# A nanobody against Methylobacterium formate dehydrogenase

The starting design was a 116-residue nanobody set against a largely helical surface of formate dehydrogenase from Methylobacterium, possibly a single domain of it. All structures and binding effects here are model predictions, and experiments might show otherwise.

Target: MSEPPADAETFLAATDTIAALRSDLSPLEAGLLAGLSLKLAADTRSFARVFALEHALVLRALEILVDLGLLATTARNARTQRCHYEATEEGQMLLRALRSEAAREHSRNS

Starting nanobody: QVQLVESGGGLVRTGGSLRLSCAASGSTSSIFSTKWYRQAPGLQREWIATIYFNGLTKYASSVEGRFTGSRENEETVYLYLNNLEPEDTAVYYCEVQTFGGPRSYWGQGTQVTVSS

In silico complex, binder last:
């Protein structure tokens, strides 16, 4: 349905960079972090809708990121199970490293 | 578990073209991305292209405009190599990553040799 190529390309590139920086993360887990960094989604239902994923898969990925100390939940809607989340201090450090690594890669390749 | 086979490499003259394929088998319904790398003797492995599950592609600046990746189906990705130069001589590898796991799967590589 939605298909603005620039947003998708930027999201997928950020997802790949996070996964390279933290090889213990799945692409889905890295994607949650990338989506937050790019302000594409900050809750599980919005992320699931934008990327056409089952909500249960997104919830599991969020739980893993919370257990790893990279995200924290800020609110939960009991009816829909929607969880809102934000980056922890450690998560923000990872996202800063993402931006630095992307800048270095472009400098080396250009 | 995913198993990968690259093919399509060979010897070609400068300016020539080749089509590489990366064929996956096993549990392929969960593939997130297929990436292409190349490695010339004595050099570090170089990322050159990524083909995502939705068909979106991106390229290293060294090959952009000359190489084109496409996803044929859930199992097979192609990389079209055009306007080949001797500097493109390398073993070309594909890497697959699935949605649910951090583990990457790699193929054995296929040799591309470009003669002047």
């Amino acid at each position: 349905m939605s298909e603005p190529p620039a947003d998708a390309e930027t999201f997928l590139a950020a997802t790949d960079t996070i996964a390279a920086l933290r090889s213990d993360l799945s692409p889905l887990e890295a994607g949650l972090l990338a989506g937050l960094s790019l302000k594409l989604a900050a809750d599980t239902r919005s992320f699931a809708r934008v990327f056409a994923l089952e909500h249960a898969l997104v919830l599991r990925a969020l739980e893993i990121l919370v257990d790893l100390g990279l995200l924290a939940t800020t609110a939960r809607n009991a009816r829909t199970q929607r969880c809102h989340y934000e980056a922890t201090e450690e998560g923000q450090m990872l996202l800063r490293a993402l931006r630095s690594e992307a800048a270095r890669e472009h400098s080396r390749n250009s | 578990q995913v198993q990968l086979v690259e093919s399509g490499g060979g010897l070609v003259r400068t300016g020539g073209s080749l089509r590489l394929s990366c064929a996956a088998s096993g549990s392929t319904s969960s593939i997130f991305s297929t990436k292409w790398y190349r490695q010339a003797p004595g050099l570090q492995r170089e990322w050159i292209a990524t083909i995502y599950f939705n068909g979106l592609t991106k390229y290293a600046s060294s090959v952009e405009g000359r190489f084109t990746g496409s996803r044929e189906n859930e199992e097979t990705v192609y990389l079209y190599l055009n306007n080949l130069e001797p500097e493109d001589t390398a073993v070309y590898y594909c890497e697959v990553q699935t949605f649910g796991g951090p583990r990457s799967y790699w193929g054995q590589g296929t040799q591309v040799t470009v003669s002047s």

Numbering runs sequentially along each chain, without an antibody scheme. The nanobody's CDR2 lay along a target helix, with L56 against A8, E9 and L12, and Y52 against L12 and D16, hydrogen bonding to the latter. From CDR1, F32 covered the target's L12, T15 and P27, while K35 formed a salt bridge with D16. In CDR3, Q97 rested on the target's P27 and P102 on D24, and framework S61 met the target's N109.

Each trial mutated the nanobody and was compared with the parent, the best design up to that point.

## CDR3 and its neighbours around target P27

Trial 1 was Q97F, replacing the CDR3 glutamine that lay against the target's P27. Binding dropped, according to the model. No reliable pose emerged, so there were no contacts to explain the loss.

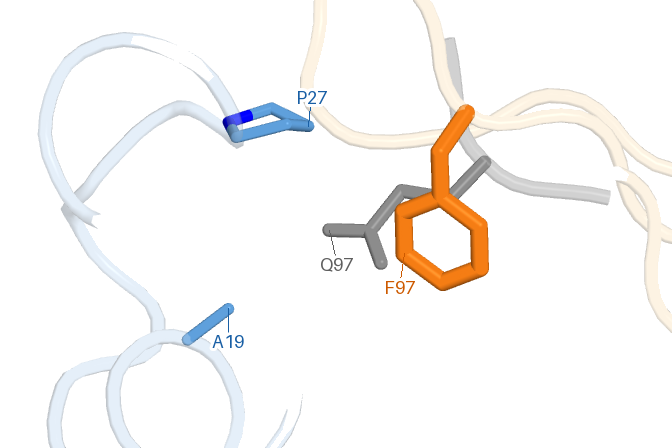
Q97F near target A19 and P27, with the old side chain gray, the new one orange and target residues blue. Here and below, any dashes link polar atoms that lie close in one sampled model; the description keeps to bonds found in a majority of the models.

Trial 2, G100A, added a methyl group to a CDR3 glycine that grazed the target's S26. Predicted affinity rose, and this became the parent. The alanine still only grazed S26, so the gain may have come from restricting a flexible loop.

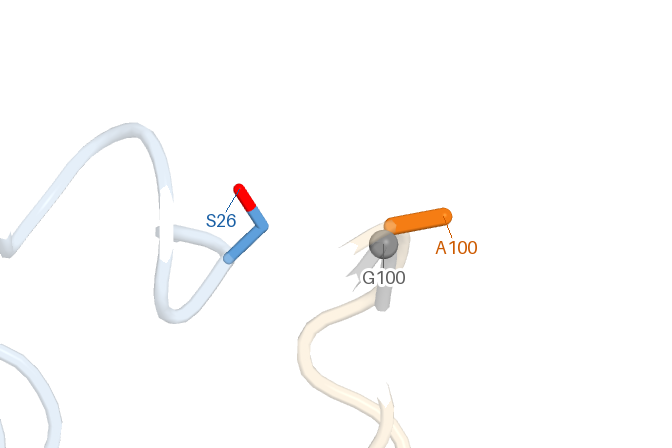
G100A beside target S26.

Trial 3 combined Y52N/G101L. The tyrosine had contacted the target's L12 and D16, and the glycine had brushed S26 and P27. The model expected binding to fall sharply, and could not place the variant with confidence. Either a shorter side chain at 52 or added bulk at 101 could have been responsible.

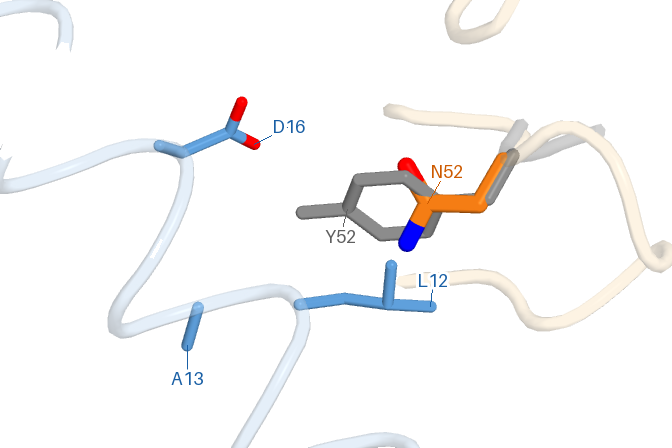
Y52N, laid onto the earlier design's pose, with target L12, A13 and D16.

Trial 4, T98D/P102T, changed a CDR3 threonine that skimmed the target's P27 and the proline resting on D24. Modelled binding held steady, and the parent stayed. D98 remained peripheral, T102 lay against the target's L25 and S26, and the nanobody's K35 lost its salt bridge. The contacts seemed to rearrange without net benefit.

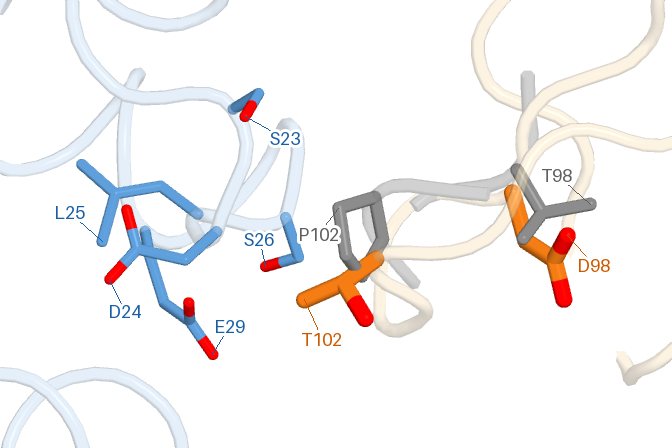
T98D/P102T with target S23, D24, L25, S26 and E29.

## The helix face around target L12

Trial 5, F32G, removed the CDR1 ring that spanned the target's L12, T15 and P27. In silico, this greatly lowered affinity. No dependable pose remained, probably because glycine left a hole in the middle of the hydrophobic interface.

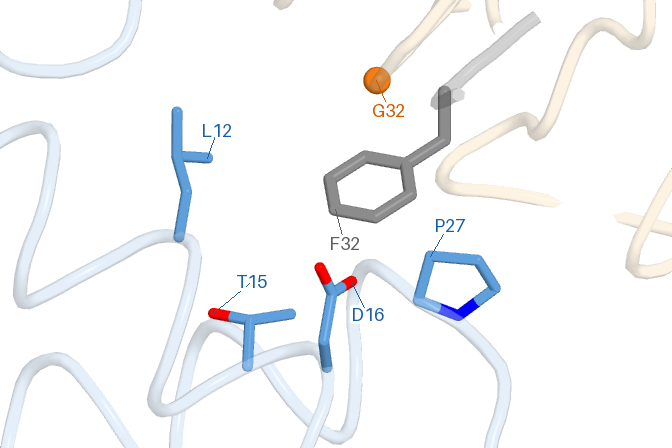
F32G with target L12, T15, D16 and P27.

Trial 6, L56P, replaced the CDR2 leucine lying on the target's A8, E9 and L12. The model expected weaker binding and again gave no trustworthy pose. Proline has less reach and no backbone NH, so it may have both uncovered the helix and distorted the nanobody's backbone.

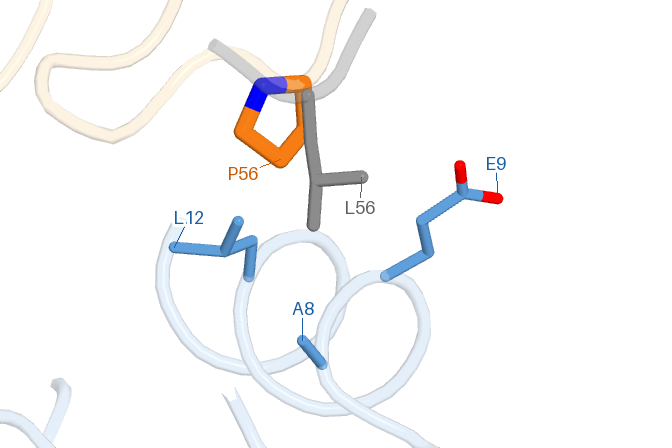
L56P against target A8, E9 and L12.

## The surfaces around target L53 and A8

Trial 7, F99W, enlarged a CDR3 residue that touched the target's L53 and hydrogen bonded through the backbone to S26. Binding rose greatly in the model, making this the parent.

The tryptophan contacted the target's F11, L28, F51 and L53 and made a backbone-to-backbone hydrogen bond with L28. The nanobody's F53 also gained contact with the target's F51. The larger ring apparently filled a hydrophobic pocket, outweighing the loss of the K35 salt bridge and of P102's contact with the target's D24.

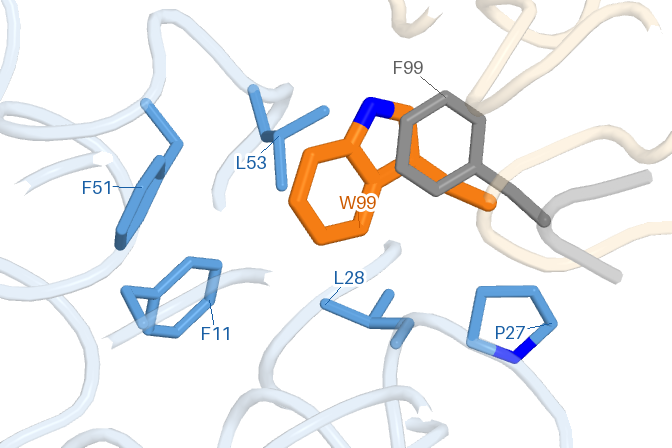
F99W among target F11, P27, L28, F51 and L53.

Trial 8, L56M, put a more flexible side chain where leucine met the target's A8, E9 and L12. Predicted affinity was essentially unaltered, and the parent was kept. Methionine covered the same three residues, suggesting an equivalent hydrophobic fit, while the nanobody's P102 picked up the target's S26.

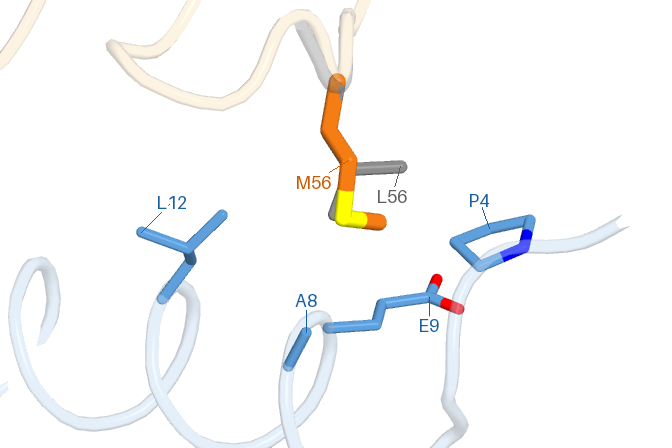
L56M with target P4, A8, E9 and L12.

Trial 9, L56I/G101S, changed that same leucine along with a CDR3 glycine that now had no consistent target contact. The model expected stronger binding, and both mutations were carried forward.

I56 kept the leucine's partners, and S101 brushed the target's S26 and P27. The nanobody's W99 added contact with P27, and P102 lay on D24 and S26. These gains suggested a better seated CDR3, though neither mutation was tested alone.

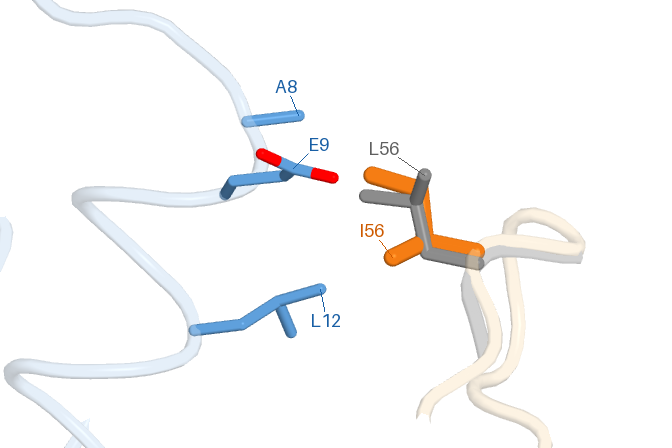
L56I against target A8, E9 and L12.

## The aromatics facing target F11 and L12

Trial 10, W99F, restored phenylalanine where tryptophan touched the target's F11, P27, L28, F51 and L53. Modelled binding dropped, so tryptophan stayed.

F99 kept the backbone hydrogen bonds to the target's S26 and L28 but packed only against L53, and P102's added contact with the target's L25 did not compensate. This pointed to pocket filling as the tryptophan's main advantage.

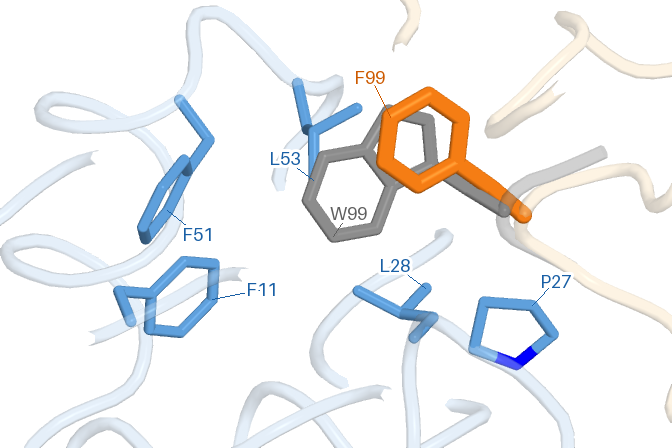
W99F among target F11, P27, L28, F51 and L53.

Trial 11, F32M, exchanged the CDR1 ring on the target's L12, T15 and P27 for a flexible hydrophobic chain. In silico, affinity fell steeply.

Methionine held T15 and P27 but lost L12. The nanobody's W99 also lost the target's F11 and F51, and its F53 lost F51. Together with the glycine result, this suggested that the ring at 32 both covered the helix and supported the neighbouring aromatics.

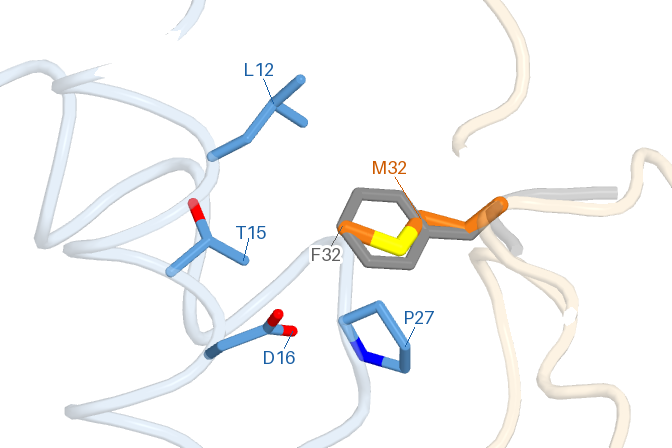
F32M with target L12, T15, D16 and P27.

## CDR2 and the rim of the site

Trial 12, Y52K/T98F, replaced the tyrosine on the target's L12 and D16 and the threonine skimming P27. The model expected binding to hold, and neither mutation was retained.

K52 still lay on L12 and formed a salt bridge with D16, plausibly standing in for the tyrosine's hydrogen bond, while F98 stayed peripheral. The nanobody's F53 gained the target's F11 and L12, and P102 lost D24. Offsetting effects of the two mutations could not be excluded.

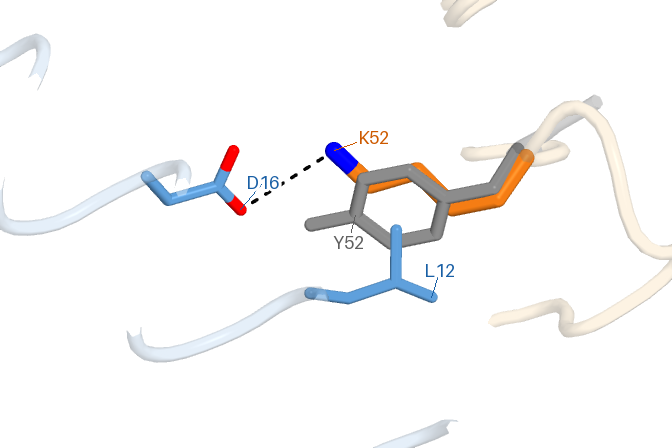
Y52K with target L12 and D16.

Trial 13 tried I56M, at the isoleucine on the target's A8, E9 and L12. Binding held steady in the model, leaving the parent in place. The same three contacts persisted, so this patch seemed indifferent to the exact shape of a medium hydrophobic side chain.

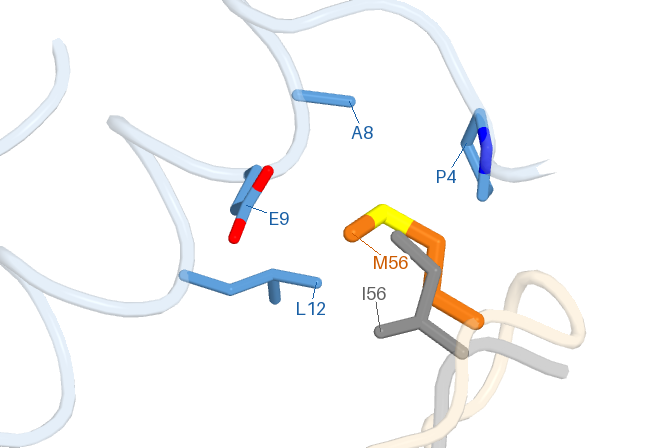
I56M with target P4, A8, E9 and L12.

Trial 14, S30N, lengthened a CDR1 serine that just reached the target's L53. Predicted affinity was about the same, and serine stayed. Asparagine grazed both L53 and L57 of the target, probably too lightly to matter.

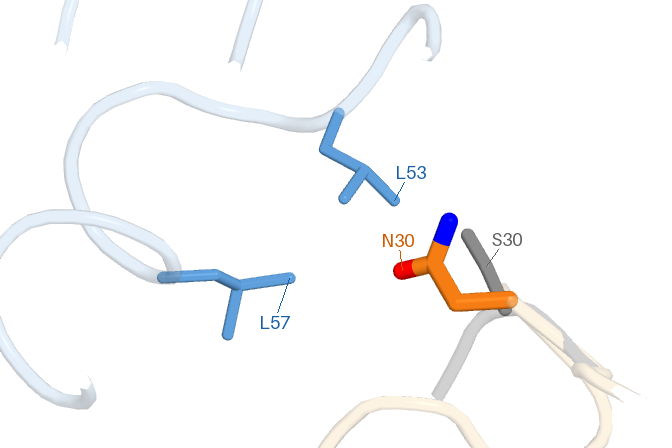
S30N near target L53 and L57.

Trial 15, Y52F, removed the hydroxyl from the tyrosine that packed on the target's L12 and D16 and hydrogen bonded to D16. The model expected binding to fall.

The ring kept both packing contacts, but the hydrogen bond was gone, despite new contacts from the nanobody's F53 to the target's L12 and from P102 to L25. D16 seemed to need a donor long enough to reach it, which tyrosine and lysine supplied and asparagine may not have.

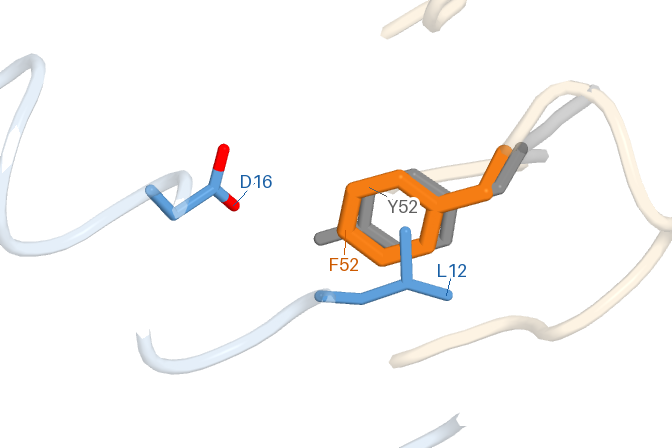
Y52F with target L12 and D16.

## CDR3 by target P27 and F51

Trial 16, Q97Y, put an aromatic ring in place of the glutamine on the target's P27. Modelled binding held steady, and the parent was unchanged.

Tyrosine kept the P27 contact, and the nanobody's P102 added the target's L25. Its polar tip might explain why it was tolerated when phenylalanine was not, but the two were tested on different parents.

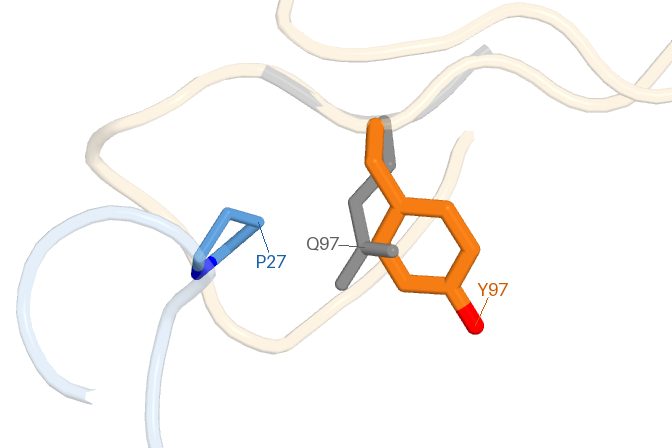
Q97Y against target P27.

Trial 17, F53V/W99Y, shrank the CDR2 phenylalanine on the target's F51 and the tryptophan on F11, P27, L28, F51 and L53. In silico, affinity was far lower, and the parent stood.

V53 made no lasting contact, and Y99 kept only its backbone hydrogen bonds to the target's S26 and L28. The K35 salt bridge returned but did not rescue the design. Lost hydrophobic packing was the likely cause, though each mutation's share was unresolved.

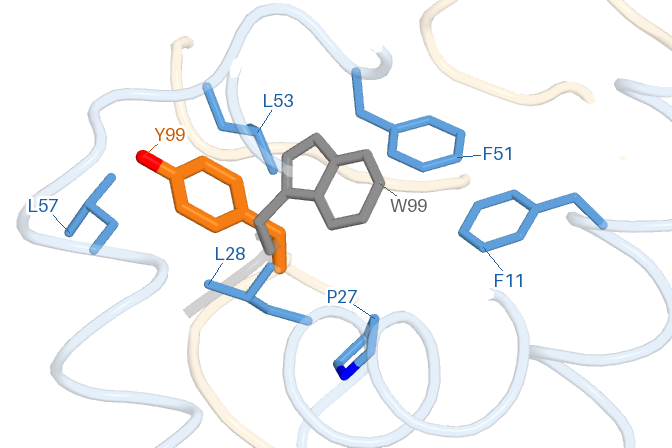
W99Y among target F11, P27, L28, F51, L53 and L57.

## What the target wants

The best design was the one from trial 9, carrying L56I/F99W/G100A/G101S. It had a confidently modelled interface and was predicted to bind far better than the start.

Final nanobody: QVQLVESGGGLVRTGGSLRLSCAASGSTSSIFSTKWYRQAPGLQREWIATIYFNGITKYASSVEGRFTGSRENEETVYLYLNNLEPEDTAVYYCEVQTWASPRSYWGQGTQVTVSS

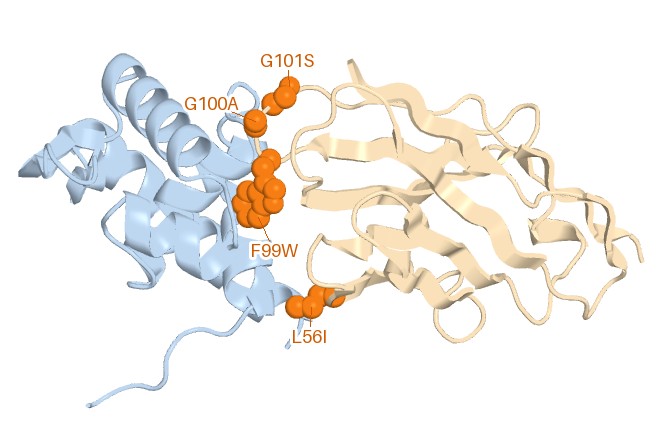
The final complex, with the target pale blue, the nanobody pale orange and side chains that differ from the start as orange spheres.

The predictions favored a hydrophobic core built on two nanobody residues: tryptophan at 99, reaching the target's F11, P27, L28, F51 and L53, and phenylalanine at 32, across L12, T15 and P27. The nanobody's F53 added contact with the target's F51, though it was never mutated alone.

Along the target helix, they favored a long side chain at 52 that could cover L12 and donate a hydrogen bond to D16, and a medium hydrophobic one at 56. In CDR3, they favored alanine at 100 and, alongside I56, serine at 101. Nanobody positions 30, 98 and 102 appeared permissive, and the K35 salt bridge dispensable.

The changes to avoid, on these predictions, were smaller rings at 99, glycine or methionine at 32, loss of the donor at 52, proline at 56 and, at least in the starting design, phenylalanine at 97.